The target is ribonuclease BN from Metallosphaera tengchongensis, possibly a single domain of it: MLNFDNMIWNKLVVYLDLRMKGKKVSFLNLGSSLGISDKSNKLNAIVFTISENENIDLNKVIEVLSFAKTMRIEALMAIVDKYGDITYYNLEEISLHK

The starting binder is a nanobody of 116 residues: QVQLVESGGGLVRTGGSLRLSCAASGSTSGIKYVKWYRQAPGLQREWIATILRSGFVVYASSVEGRFTGSRENEETVYLYLNNLEPEDTAVYYCEVKLLGQEPTYWGQGTQVTVSS

Computed backbone of the complex, before any changes:
Amino acid sequence: MLNFDNMIWNKLVVYLDLRMKGKKVSFLNLGSSLGISDKSNKLNAIVFTISENENIDLNKVIEVLSFAKTMRIEALMAIVDKYGDITYYNLEEISLHK
Amino acid sequence: QVQLVESGGGLVRTGGSLRLSCAASGSTSGIKYVKWYRQAPGLQREWIATILRSGFVVYASSVEGRFTGSRENEETVYLYLNNLEPEDTAVYYCEVKLLGQEPTYWGQGTQVTVSS
Repeated sequence: MLNFDNMIWNKLVVYLDLRMKGKKVSFLNLGSSLGISDKSNKLNAIVFTISENENIDLNKVIEVLSFAKTMRIEALMAIVDKYGDITYYNLEEISLHK
Repeated sequence: QVQLVESGGGLVRTGGSLRLSCAASGSTSGIKYVKWYRQAPGLQREWIATILRSGFVVYASSVEGRFTGSRENEETVYLYLNNLEPEDTAVYYCEVKLLGQEPTYWGQGTQVTVSS
């Protein structure tokens, strides 16, 4: 069934891109996020997905960074433009602390 | 000395439910986060849920929708296991981080057995 939530579209586009790159990908219940796992099914990274012109919800970014720190994994942000092209950025908790 | 006590495991039929608990005693610091894991015979330990400092819970996709984590207070967390299947049979562990302390603490594990 179609869902018009922006998080679903962003997740699907990024999911497919990561799968084409050979990554083991799962959906996470943390906002618009995906998990990347190694061949042992151990989680290695969390990817927060967002549309190019979407306002960033800083509370969600903080939750993603808190989870990544807790799990000792990488945190990435994937920005999806209107054509479905994706740019990946490394998120770091240090850049968000004051 | 901090002691971590896991409990709530047992034998249950397919479709059944259990509530696991993870309690830290001997500490005045309070729980910063809890990670839940399970290990089935002959398999590697699998992460299944993380309860963050805020109380928000992140689940592995294998249990999402069936398991619910919650923080009861500064010393105790629960993991509700619903709609259990034989594949959920494992020893369940919690790993606890306490505020202001460097090491994490592990429980001895609690056995969950799901009969078909």

The site centres on a target helix bearing Glu63, Ser66, Phe67, Thr70 and Met71, flanked by loop residues including Leu28, Asn29, Leu30, Leu43 and Arg72. Numbering runs sequentially along each chain, without an antibody scheme.

At the start, the binder surrounds target Phe67 with framework Trp47 and with Thr50, Leu52 and Val58 of CDR2. Its CDR1 residues Tyr33 and Lys35 meet target Thr70, while its Val57 and Tyr59 make backbone hydrogen bonds to target Asn29.

All structures and binding outcomes here come from computation, with no experimental measurement. Each variant is built on, and compared with, the best design so far: the incumbent.

Q: Does R53N, in CDR2, improve predicted recognition of the target?

A: Yes, predicted recognition improves. Neither arginine nor asparagine keeps a steady contact with the target, and binder Tyr59 stops packing against target Asn29, so the contacts do not explain the gain. R53N is carried forward.

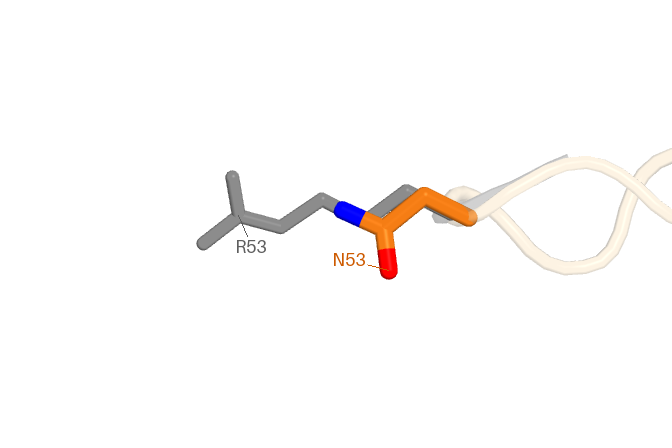
R53N, with the old side chain gray and the new one orange; target residues, blue in close-ups, are too distant to appear here. Here and below, any dashes link polar atoms that lie close in one sampled model; the text goes by what most predictions agree on, which may be fewer bonds.

Q: Pick the right word for predicted binding with Y33I, T50V, S54E and F56S: stronger or weaker?

A: Much weaker, and the incumbent stays. The variant cannot be placed reliably on the target. Previously, binder Tyr33 rests on target Thr70, Thr50 on Phe67 and Met71, and Phe56 on Leu30 and Glu63. Losing aromatic surface may hurt, as may putting binder Glu54 near the equally negative target Glu63, but no single substitution can be blamed.

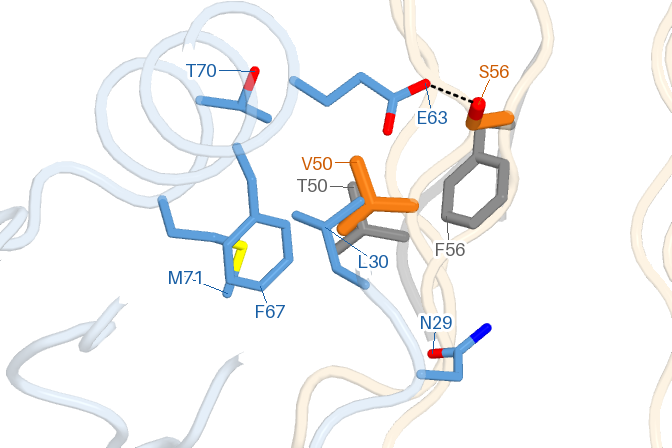
T50V and F56S, with target residues including Leu30, Glu63, Phe67 and Met71.

Q: With V57T, in CDR2, would the binder be expected to hold the target more firmly?

A: No, far less firmly, so the substitution is dropped. Binder Val57 makes a backbone hydrogen bond to target Asn29, whereas the variant has no dependable docking. Threonine is similar in size and could make the same bond, which leaves the loss unexplained.

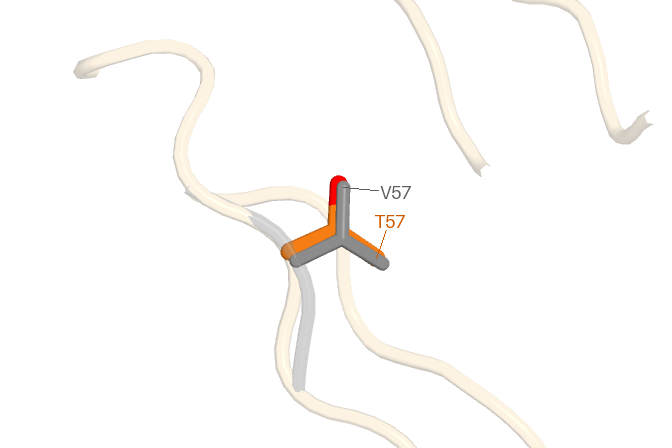
V57T, with no target residue near enough to draw.

Q: Does V58H, in CDR2, render the binder less effective at binding in the model?

A: Yes, far less effective. Binder Val58 nestles against target Leu30 and Phe67, and with histidine no trustworthy complex emerges. A larger, polar ring probably fits this hydrophobic patch poorly. Valine stays.

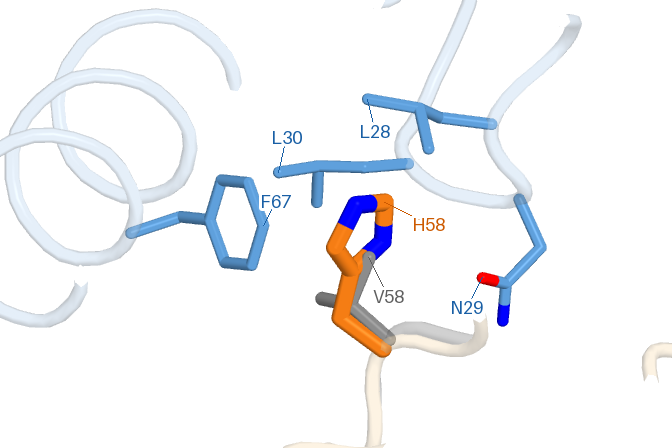
V58H laid onto the earlier design's pose, beside target Leu28, Asn29, Leu30 and Phe67.

Q: Do K35W, F56M, V58I and Y59T together improve predicted recognition?

A: No, predicted recognition worsens sharply, and none is kept. The binder's placement becomes uncertain. In the incumbent, Lys35 hydrogen-bonds to the backbone of target Thr70, while the three CDR2 residues cover target Asn29, Leu30, Glu63 and Phe67. Bulky tryptophan may be unable to mimic the flexible lysine, though its effect cannot be separated from the others.

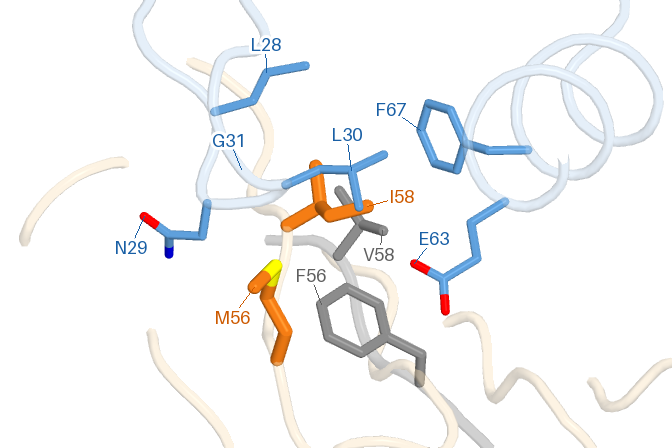
V58I and F56M, with target Leu28 through Gly31, Glu63 and Phe67.

Q: Is the predicted binding of the K97E variant, altered in CDR3, stronger or weaker?

A: Stronger. Binder Lys97 has no lasting partner on the target, but Glu97 hydrogen-bonds to target Thr70, plausibly because a carboxylate is a good acceptor for a threonine hydroxyl. Elsewhere, binder Ser54 gains a hydrogen bond to target Glu63 and binder Tyr33 reaches target Ser66, while binder Leu52 loses touch with Thr70. This variant becomes the incumbent.

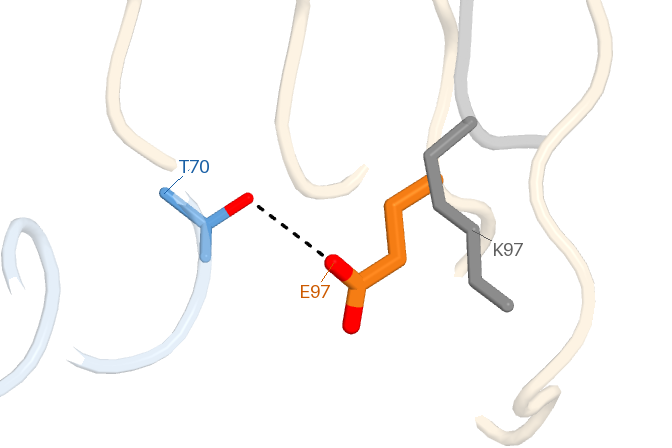
K97E beside target Thr70.

Q: If the binder carried L52F, in CDR2, would its modelled grip be firmer?

A: No, much looser. Both leucine and phenylalanine lie against target Phe67, but the hydrogen bond from binder Ser54 to target Glu63 disappears. Binder Lys32 also no longer sits near the like-charged target Lys69, evidently too little compensation. The larger ring may disturb the loop's seating on the helix. Leucine is retained.

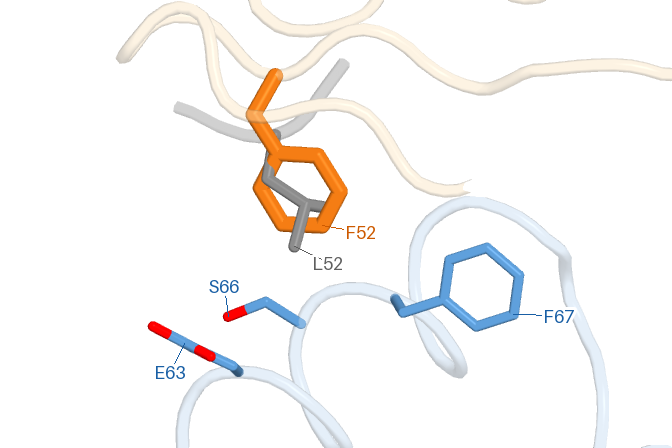
L52F with target Glu63, Ser66 and Phe67.

Q: Is Y33N, in CDR1, predicted to make binding less effective?

A: No; it is about equally effective. Binder Tyr33 contacts target Ser66 and Thr70. Asparagine keeps only Thr70, while binder Leu52 picks up Ser66, suggesting that the aromatic ring is dispensable. Without a clear gain, the incumbent keeps tyrosine.

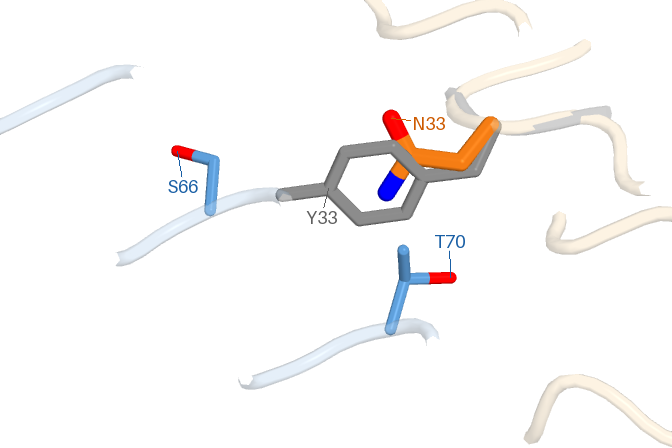
Y33N with target Ser66 and Thr70.

Q: Does T50Y, in CDR2, confer better recognition in the model?

A: No, modelled recognition is far worse. Binder Thr50 sits against target Phe67, and the tyrosine variant finds no convincing position on the target. There is probably too little room for a large ring so near the helix. The incumbent stands.

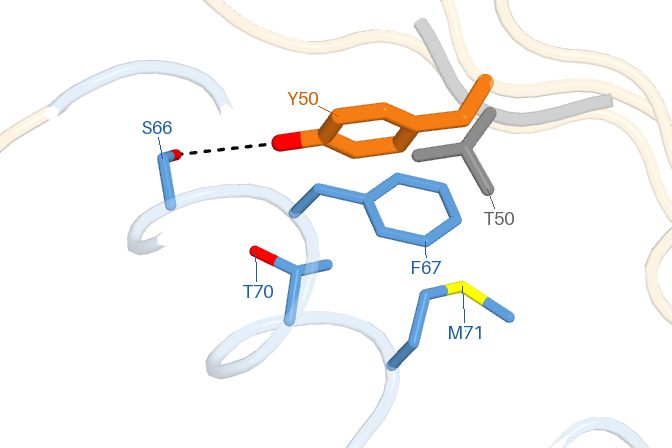
T50Y with target Ser66, Phe67, Thr70 and Met71.

Q: Which word fits predicted binding after K35F, L52F, S54A and V57T: stronger or weaker?

A: Weaker, by a wide margin, and all four are discarded. No reliable complex is available to inspect. K35F and S54A remove the side-chain groups that can hydrogen-bond to target Thr70 and Glu63. However, L52F and V57T have each fared badly alone, so those missing bonds need not be the cause.

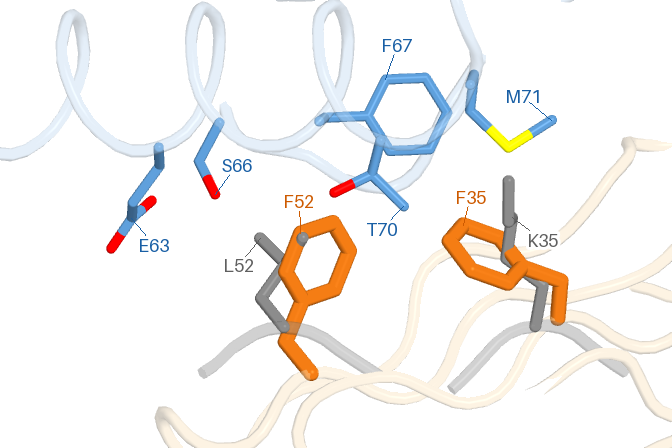
L52F and K35F, with target Glu63, Ser66, Phe67, Thr70 and Met71.

Q: Would V58F be expected to give the binder a firmer hold?

A: No, a far weaker one, so valine remains. Binder Val58 fits against target Leu30 and Phe67, whereas phenylalanine leaves the docking unresolved. Since phenylalanine is also hydrophobic, size and shape appear to matter here.

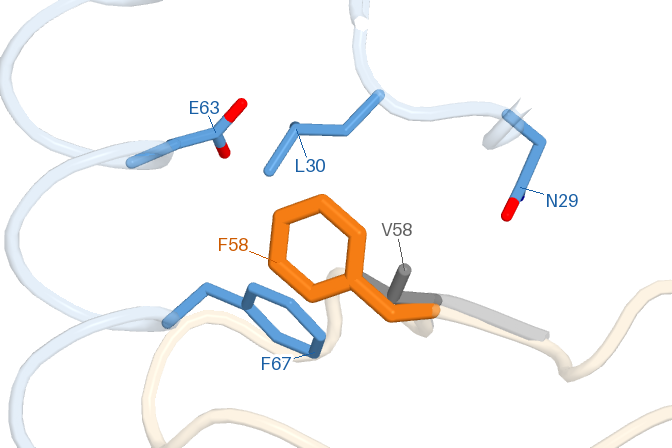
V58F superimposed on the earlier design's pose, with target Asn29, Leu30, Glu63 and Phe67.

Q: Do Y33N, F56T, V57T and L99I render predicted binding less effective?

A: No, more effective, and all four enter the incumbent. Binder Phe56 lies across target Asn29, Leu30 and Glu63; Thr56 instead hydrogen-bonds to Glu63. Binder Asn33 still touches target Thr70, Thr57 keeps the backbone bond to target Asn29, and CDR3 position 99 makes no steady contact either way. Offering the carboxylate a hydroxyl is a plausible source of the gain, but F56T is not tested alone.

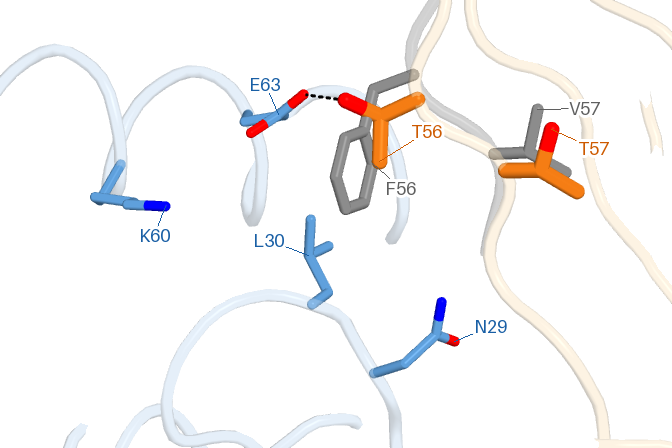
F56T and V57T, with target Asn29, Leu30, Lys60 and Glu63.

Q: Does the reversal T57V improve computed recognition?

A: No; computed recognition is essentially unaffected, and Thr57 stays. Either residue makes the backbone hydrogen bond to target Asn29. V57T therefore seems to contribute little to the preceding gain, and its earlier penalty may depend on the surrounding sequence.

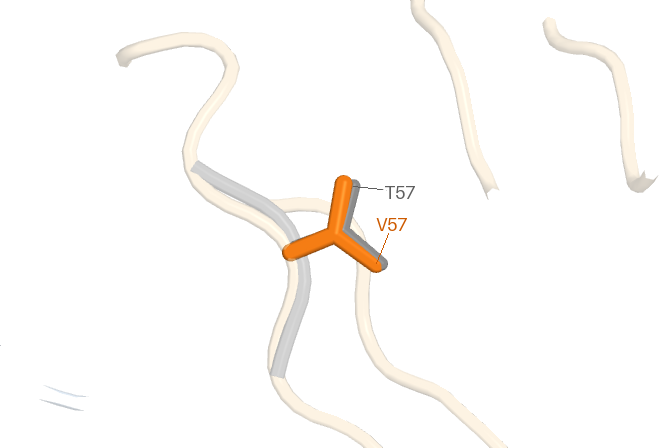
T57V, with no target residue within drawing distance.

Q: Stronger or weaker: which describes the V58M variant's predicted binding?

A: Much weaker. Methionine keeps valine's contacts with target Leu28, Leu30 and Phe67 and adds Asn29, so lost contacts cannot account for the result. Together with histidine and phenylalanine, it suggests that anything much larger than valine is hard to accommodate. The incumbent is unchanged.

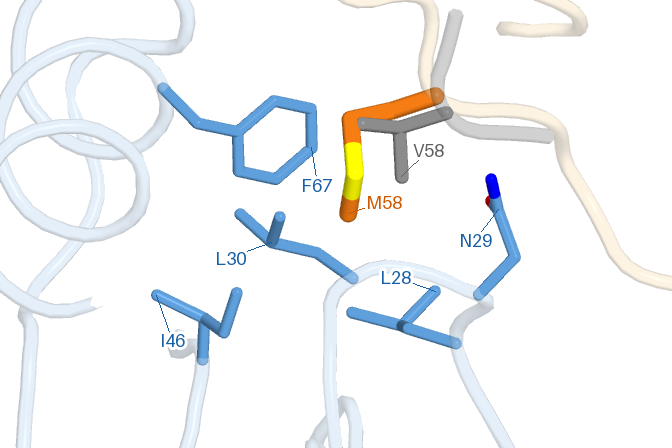
V58M with target Leu28, Asn29, Leu30, Ile46 and Phe67.

Q: Would L52F, made on the present incumbent, give a firmer predicted hold?

A: No, a much less firm one, and it is set aside again. Phenylalanine touches target Ser66 and Phe67 just as leucine does. Yet binder Ser54 and Thr56 lose their hydrogen bonds to target Glu63, and binder Glu97 loses its bond to target Thr70. Extra bulk here seems to pull polar partners out of alignment.

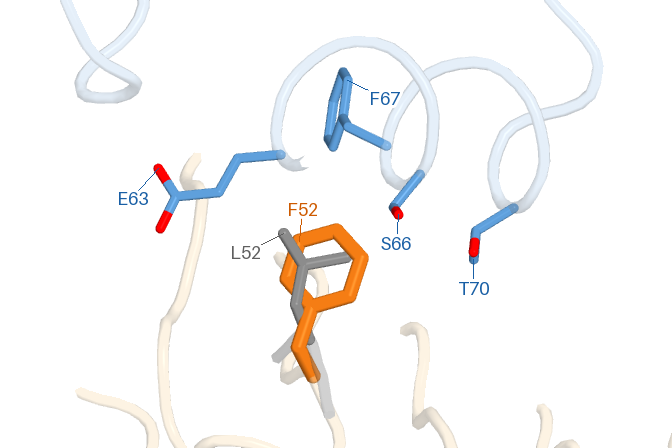
L52F with target Glu63, Ser66, Phe67 and Thr70.

Q: Do N33I, K35A, V58N and E97S make the binder less effective in the model?

A: Yes, far less effective, and none is adopted. The variant has no credible bound arrangement. Binder Asn33, Lys35 and Glu97 all engage target Thr70, and alanine and serine probably cannot replace the hydrogen bonds of the latter two. V58N also puts a polar amide where valine meets target Leu28, Leu30 and Phe67. Any of these could contribute.

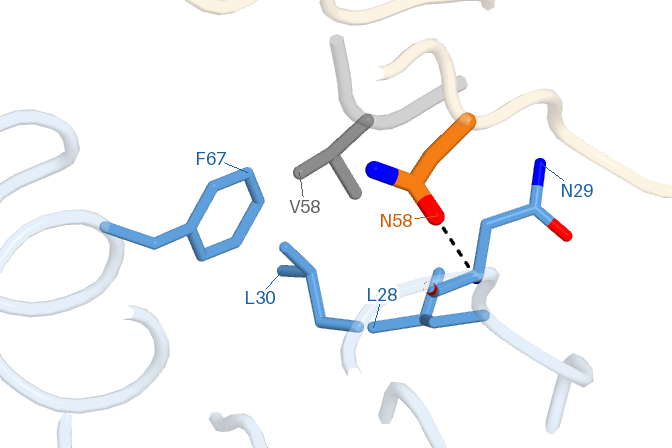
V58N with target Leu28, Asn29, Leu30 and Phe67.

The best design overall carries Y33N, R53N, F56T, V57T, K97E and L99I, and is predicted to bind far better than the start, with a confidently modelled interface.

Its sequence is: QVQLVESGGGLVRTGGSLRLSCAASGSTSGIKNVKWYRQAPGLQREWIATILNSGTTVYASSVEGRFTGSRENEETVYLYLNNLEPEDTAVYYCEVELIGQEPTYWGQGTQVTVSS

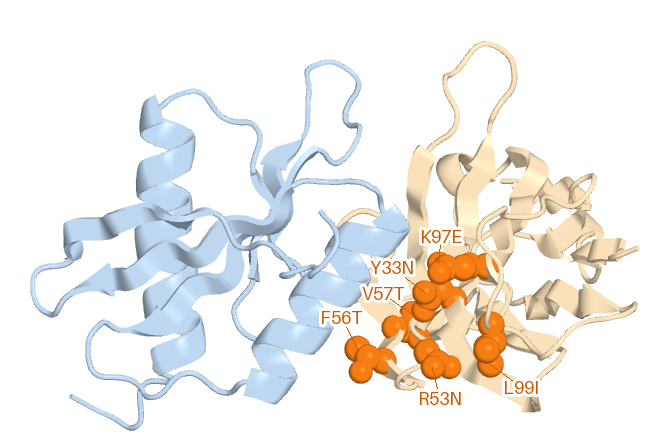
The whole final complex, with the target pale blue, the binder pale orange and side chains that differ from the start as orange spheres.

For this target, the predictions favor a closely fitted, largely hydrophobic core around target Phe67. Binder Trp47 covers that ring along with target Leu43 and Met71, while binder Thr50, Leu52 and Val58 supply small or medium side chains around it.

At the rim, they favor well-matched polar groups. Small hydroxyl side chains at binder positions 54 and 56 hydrogen-bond to target Glu63. Binder Lys35 and Glu97 bond to target Thr70, and binder Glu95 forms a salt bridge with target Arg72. Binder positions 57 and 59 hold target Asn29 through backbone bonds, with valine or threonine serving at 57 in the final setting. At binder position 33, tyrosine and asparagine do about equally well against Thr70.

The predictions argue against aromatic rings at binder positions 50, 52 and 58, against the longer methionine at 58, and, less certainly, against stripping the polar partners from target Glu63 and Thr70. They favor a compact core that leaves the surrounding hydrogen bonds intact.